# A minibinder for a Micrococcales helix-turn-helix domain-containing protein

Target sequence: MTDSTITVTAKRWTHGWELHIGSEDVTQVGSLAHADQQIRDYLDTMDPDVDHSQWTINLVPDQGYEEISQARQARREAEAAEALAAQKIRHVVHTMRHSRGYSITDTAALLGISRARVSQLEKGTDDLVA

Starting binder: MDEEKIKIAARFYNRQFKSFRDWDLSDPKERRIVSYIMKKMLRRSIKSLPKELAKELIKELKKLAAKIGKDGYKELAEFLLEQIEEAEKELQ

The two are predicted to dock like this:
Amino acid sequence: MTDSTITVTAKRWTHGWELHIGSEDVTQVGSLAHADQQIRDYLDTMDPDVDHSQWTINLVPDQGYEEISQARQARREAEAAEALAAQKIRHVVHTMRHSRGYSITDTAALLGISRARVSQLEKGTDDLVA
Amino acid sequence: MDEEKIKIAARFYNRQFKSFRDWDLSDPKERRIVSYIMKKMLRRSIKSLPKELAKELIKELKKLAAKIGKDGYKELAEFLLEQIEEAEKELQ
């Protein structure tokens, strides 16, 4: 199992961006909108026996990297917190509906969500164990 | 599979060559940047391929540069051919 991530540093210049792929490899694009494809094509050209289509390309500027890293970390933490909250609300719905016997209507009222949402959470809880 | 490697590389270099069409190669600073990038990429390509594939790639790159000239970018085409021919000498 390979979860390949490559960090590419983008350096601004007159007509676009130098793309520094590690310490010895360089290419360029006119716009960062094309950077992912250029980097994948570069890798496929220079290392053709490896399939790079599933690699994650982490494109960073040569300035402001720490701020971008902090923002990305904050996003990851928010996503994890959101997943945990969803897990907790599914558990509460299960407890109210099946352990305490509350109706869908009463469960929705207590949680401040719609009856449809309570029903959705009940139907989607079977994968809690994995 | 060897033919696919050349197609992949040709697509990559074609995009690269076309990206230089808006550059002013009479400006020494811009010329130096293109030369730097082209030299590094060509050396990397030659090192990563068996000699016979590198020869075939060189042949394809010359065709791409000629097409750039046919499309009206004669100065760029001549400059690209110089870079390709320099890399070809290093292959031998």

All structures and outcomes here are computed by a prediction model, and none is measured in the laboratory.

## The binder's first two helices

Round 1 changes the binder's Ala9 to Leu and Ile33 to Ala, which is predicted to be damaging. In the parent sequence, Ala9 rests against the target's Thr45 and Ile33 against its Trp13. The variant cannot be placed reliably, so crowding at one site and lost packing at the other remain guesses.

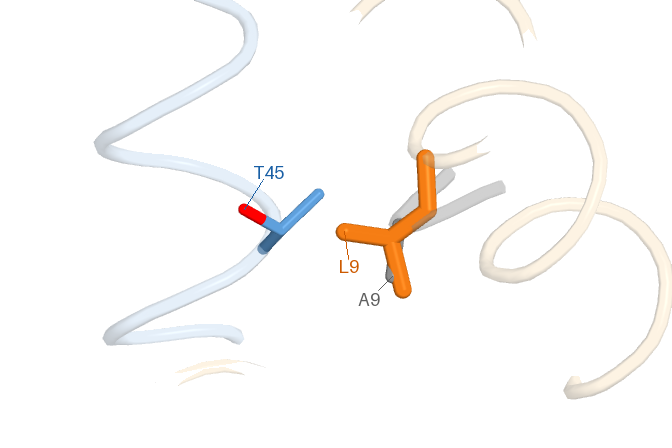
Ala9 to Leu beside the target's Thr45, with the old side chain gray, the new one orange and target residues blue. These views use one predicted model apiece and draw its polar contacts as dashes; the discussion ignores those that don't recur across predictions.

Round 2 tries Arg15 to Glu, Glu30 to Leu and Tyr36 to Met, and predicted affinity falls. The original residues respectively form a salt bridge with the target's Asp41, hydrogen-bond to its His15 and lean on its Val26. No dependable pose emerges, though Glu facing Asp41 would plausibly be repelled.

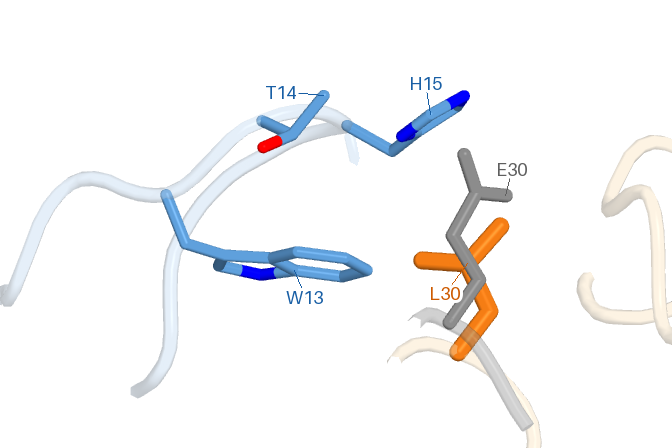
Glu30 to Leu near the target's Trp13, Thr14 and His15.

Round 3 combines Trp23 to Leu with Met41 to Glu and is predicted to boost binding greatly. Leu23, in a loop, keeps the contacts with the target's Trp13 and His15. Met41 lies against the target's Thr27 and Tyr42, whereas Glu41 leaves Tyr42 and hydrogen-bonds to Thr27. A carboxylate suits that hydroxyl, but either substitution could be responsible. Both are carried forward as the new parent sequence.

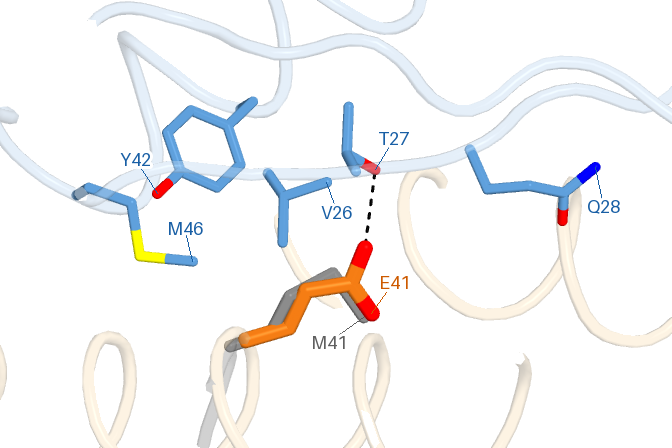
Met41 to Glu among the target's Val26, Thr27, Gln28, Tyr42 and Met46.

In round 4, Arg15 to Lys, Ile33 to Phe and Ser45 to Ala are predicted to be tolerated, with no real gain, so the parent stays. Lys15 retains the salt bridge to the target's Asp41 but gives up arginine's contacts with His34, Gln37 and Gln38. Phe33 extends beyond the target's Trp13 to Glu18 and Gln28, and Ala45 settles against its Met46. Gains and losses may cancel.

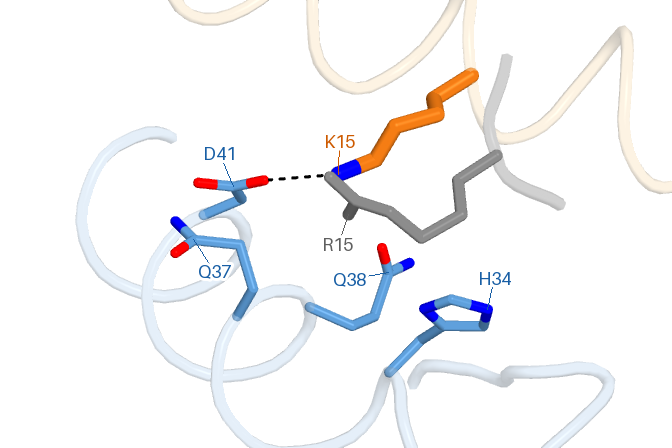
Arg15 to Lys with the target's His34, Gln37, Gln38 and Asp41.

Round 5, Gln16 to Thr with Ile33 to Met, is predicted to diminish binding. Thr16 hydrogen-bonds to the target's Gln38, which Gln16 only grazes, and Met33 adds the target's Glu18 to Trp13. However, the binder's Ile8, Phe12 and Arg15 each lose a contact, perhaps because the first helix shifts.

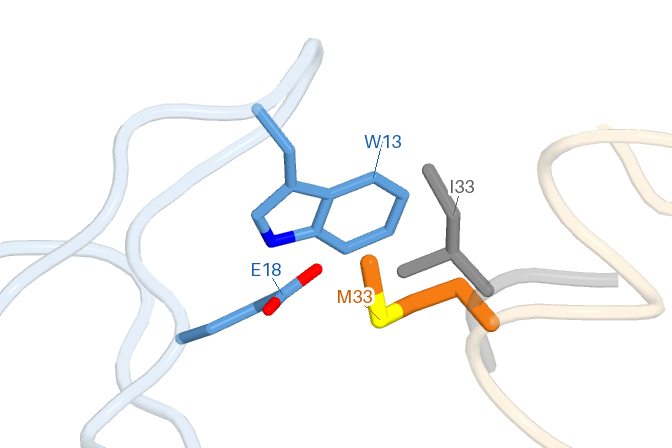
Ile33 to Met beside the target's Trp13 and Glu18.

## Around the target's Thr45 and Met46

Round 6 brings Ala9 to Asn, Asp22 to Thr and Ser48 to Asn, together predicted to be harmful. Asn9 still touches the target's Thr45, and Thr22 adds a hydrogen bond to its His15. Asn48 keeps serine's bond to the target's Thr45 backbone and trades packing against Met46 for another backbone bond. These contacts do not readily explain the decline.

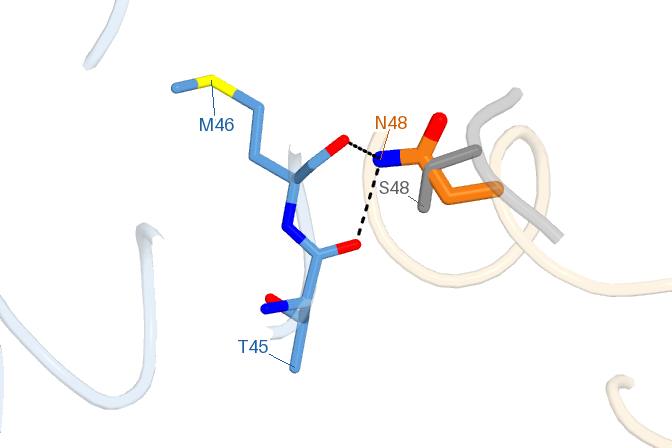
Ser48 to Asn beside the target's Thr45 and Met46.

With Ile8 to Gln and Arg44 to Trp in round 7, predicted affinity falls sharply. In the parent, Ile8 lies against the target's Asp41 and Asp44. Arg44 forms a salt bridge with the target's Asp25, lies along Met46 and hydrogen-bonds to its backbone. The variant's position is uncertain, but tryptophan cannot supply that charge.

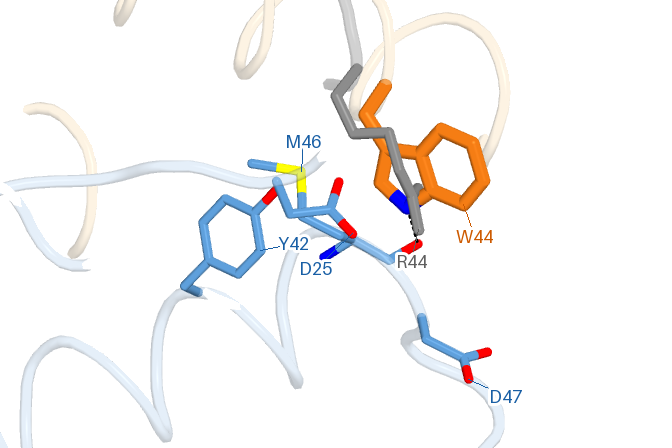
Arg44 to Trp amid the target's Asp25, Tyr42, Met46 and Asp47.

Round 8 pairs Ala9 to Tyr with Arg44 to Ile and is predicted to be severely damaging, leaving no trustworthy pose. Isoleucine can neither pair with the target's Asp25 nor donate a side-chain hydrogen bond to Met46. Tyrosine may also be too large where Ala9 meets the target's Thr45.

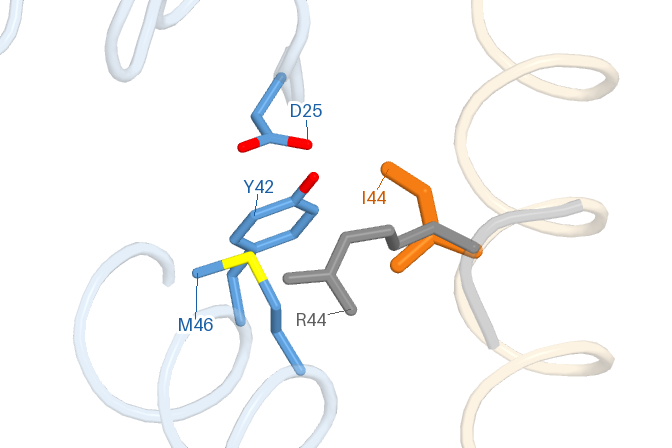
Arg44 to Ile near the target's Asp25, Tyr42 and Met46.

For round 9, Lys5 to Gln and Glu41 to Lys, predicted affinity drops steeply. The parent's Lys5 touches the target's Pro48, and its Glu41 hydrogen-bonds to Thr27. The new arrangement is unresolved, but lysine cannot accept a hydrogen bond as glutamate does.

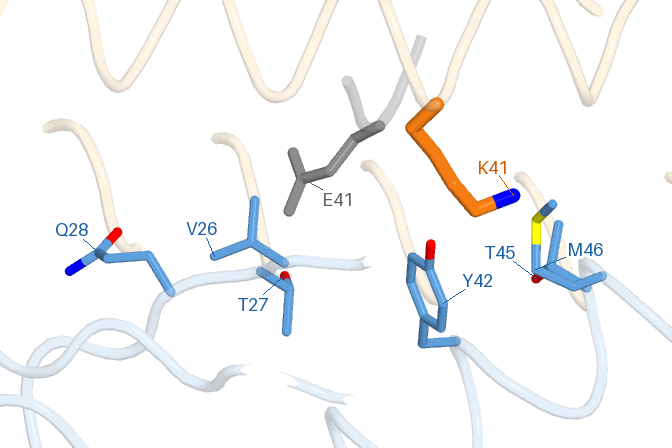
Glu41 to Lys among the target's Val26, Thr27, Gln28, Tyr42, Thr45 and Met46.

## The target's strands and acidic patches

Round 10 makes Lys29 to Glu and Ile33 to Phe, a pair predicted to be advantageous. Lys29 has no lasting partner, whereas Glu29 lies against the target's Trp13 and hydrogen-bonds to Thr14. Phe33 spans the target's Trp13 and Gln28, a broad surface suited to a ring. Since Phe33 brings no net gain in round 4's combination, Glu29 may matter, though neither is tested alone. Both enter the parent sequence.

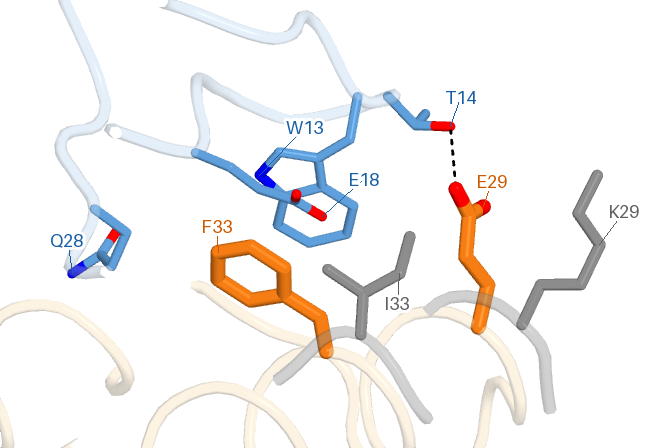
Ile33 to Phe and Lys29 to Glu with the target's Trp13, Thr14, Glu18 and Gln28.

Ser19 to Asp and Glu30 to Arg, in round 11, are predicted to diminish binding. Asp19 loses serine's hydrogen bond to the target's Gln28. Arg30 keeps glutamate's contacts with the target's Trp13 and His15, but the binder's Leu23 and Glu29 both come away from Trp13, possibly displaced by the longer side chain.

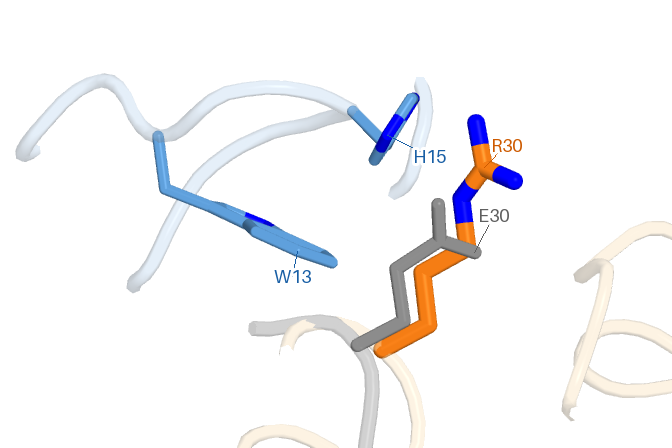
Glu30 to Arg beside the target's Trp13 and His15.

Round 12 introduces Lys5 to Arg, Arg15 to Ala and Arg44 to His, and predicted affinity falls. Arg5 keeps the target's Pro48 but loses the salt bridge to Asp49, while Ala15 cannot reach Asp41. His44 stays against the target's Met46 but exchanges salt bridges with Asp25 and Asp47 for hydrogen bonds to Asp25 and Tyr42. Lost charge pairing is the likely cost.

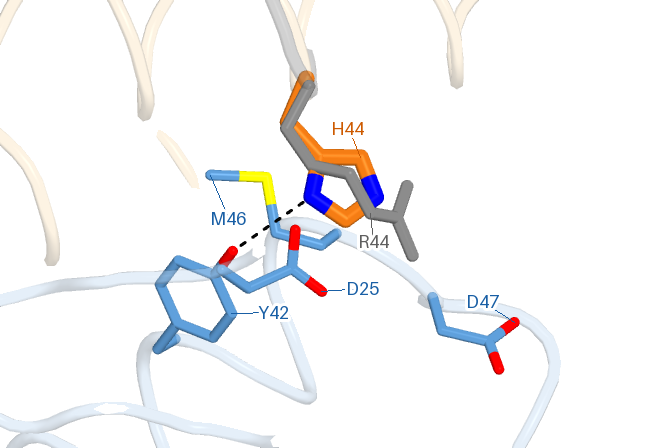
Arg44 to His with the target's Asp25, Tyr42, Met46 and Asp47.

In round 13, Lys5 to Tyr and Phe12 to Thr are predicted to be very harmful. Tyr5 abandons the target's Pro48 and Asp49 for Thr45. Phe12 covers the target's Asp41, Tyr42 and Thr45, of which Thr12 keeps only Asp41, adding a backbone bond to Gln38. Threonine is probably too small for this helical face.

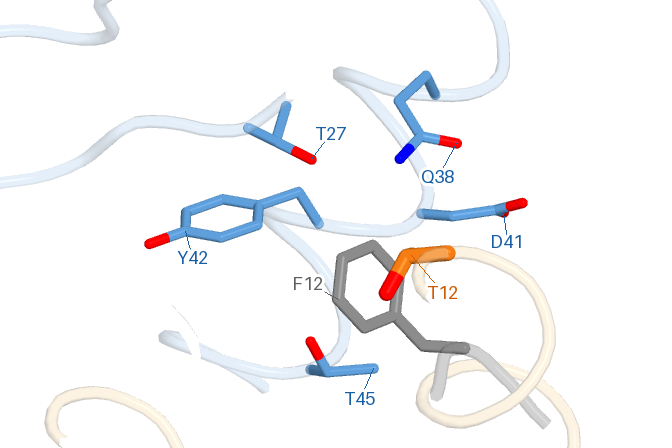
Phe12 to Thr against the target's Thr27, Gln38, Asp41, Tyr42 and Thr45.

## Along the binder's second helix

Round 14 tests Glu30 to Lys with Tyr36 to Asp, and predicted affinity falls a long way. Lys30 preserves the contacts with the target's Trp13 and His15, although the binder's Glu29 slips off Trp13. Asp36 loses tyrosine's packing against the target's Val26, a nonpolar partner ill suited to a short, charged side chain.

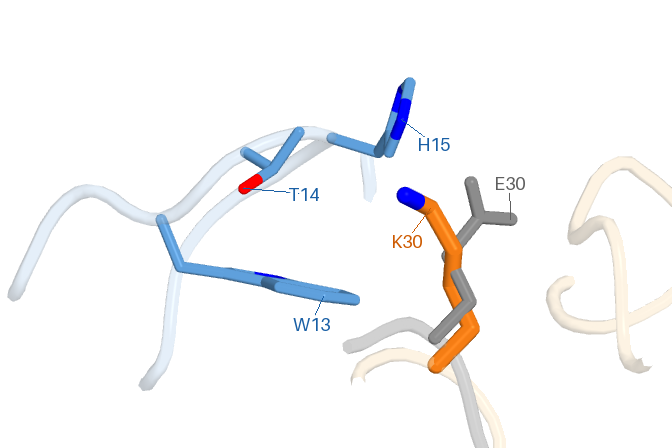
Glu30 to Lys near the target's Trp13, Thr14 and His15.

Round 15, Phe33 to Met and Ser48 to Glu, is predicted to diminish binding greatly. Met33 keeps the target's Trp13 but swaps Gln28 for Glu18, and Glu48 loses serine's faint contact with Met46. The binder's Gln16 and Glu29 also lose their hydrogen bonds, suggesting that the ring may help hold its neighbours in place.

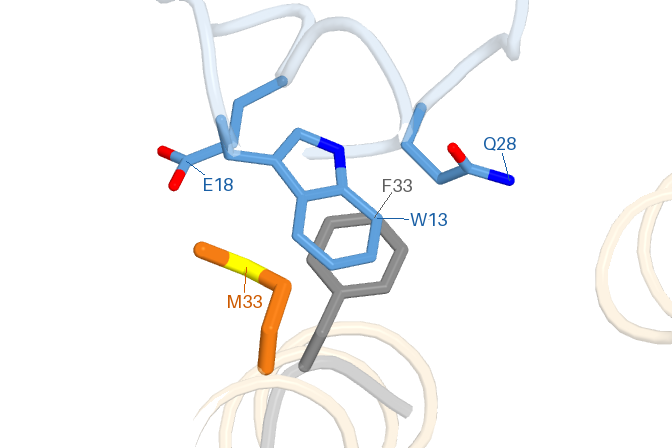
Phe33 to Met with the target's Trp13, Glu18 and Gln28.

Round 16 combines Glu30 to Thr, Ser45 to Gly and Ser48 to Ala, and predicted affinity rises. Thr30 gives up the hydrogen bond to the target's His15 and only brushes it and Trp13. Gly45, like serine, hardly meets the target. Ala48 now sits against the target's Met46, as does the binder's Phe12, so closer nonpolar packing may explain the gain. All three join the parent sequence.

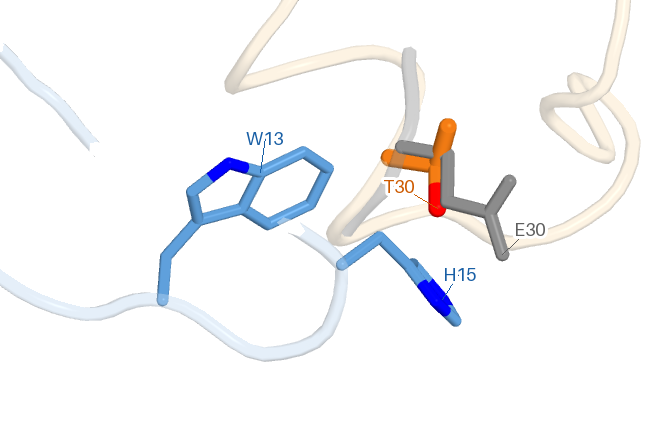
Glu30 to Thr beside the target's Trp13 and His15.

In round 17, Ser26 to Asn, Thr30 to Glu and Lys62 to Arg are predicted to be harmless but no improvement. Binder positions 26 and 62 make no persistent target contact before or after. Glu30 regains its packing and its hydrogen bond to the target's His15, while the binder's Phe20 leaves Gln28. The parent is kept.

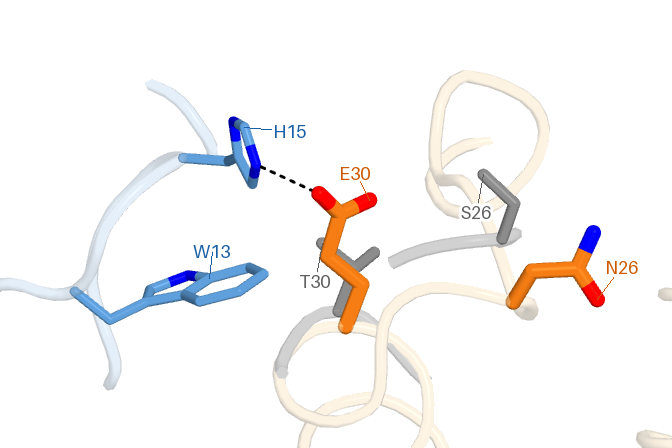
Thr30 to Glu, from the variant also carrying Ser26 to Asn, with the target's Trp13 and His15.

Round 18 pairs Ile8 to Thr with Thr30 to Glu, leaving predicted affinity about level and the parent unchanged. Thr8 only skims the target's Asp44, where isoleucine makes firmer contact. Glu30 again bonds to the target's His15 without net benefit, which suggests that round 16 owes its gain more to positions 45 and 48.

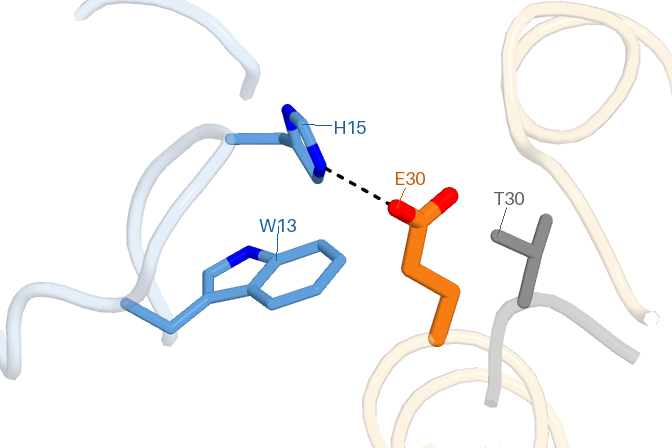
Thr30 to Glu next to the target's Trp13 and His15.

## What this target wants

The best design is that of round 16, with a confidently modelled interface and predicted binding far better than at the start. It carries Trp23 to Leu, Lys29 to Glu, Glu30 to Thr, Ile33 to Phe, Met41 to Glu, Ser45 to Gly and Ser48 to Ala.

Final binder: MDEEKIKIAARFYNRQFKSFRDLDLSDPETRRFVSYIMKKELRRGIKALPKELAKELIKELKKLAAKIGKDGYKELAEFLLEQIEEAEKELQ

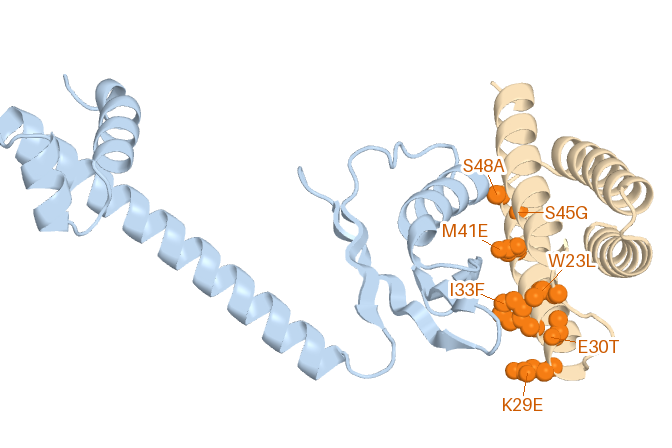
The final complex, with the target pale blue, the binder pale orange and side chains that differ from the start as orange spheres.

Because substitutions come in groups, single-position preferences are inferences. The predictions favor ring-bearing or nonpolar binder residues at the packing sites: Phe12 over the target's Tyr42, Thr45 and Met46, Leu23 and Phe33 on its Trp13, Tyr36 on its Val26, and a small Ala48 against its Met46.

They also favor positive charges on the binder opposite the target's aspartates, with Lys5 facing Asp49, Arg15 facing Asp41 and Arg44 facing Asp25. The binder's Glu29 and Glu41 suit the target's Thr14 and Thr27 as hydrogen-bond acceptors, while its neutral Gln16 and Ser19 bond to Gln28. Binder position 30 accepts Thr or Glu.

The predictions argue against enlarging the binder's Ala9, shrinking Phe12, replacing Arg44 or Tyr36, placing a positive charge at 30 or 41, and using Met at 33 or a larger polar residue at 48.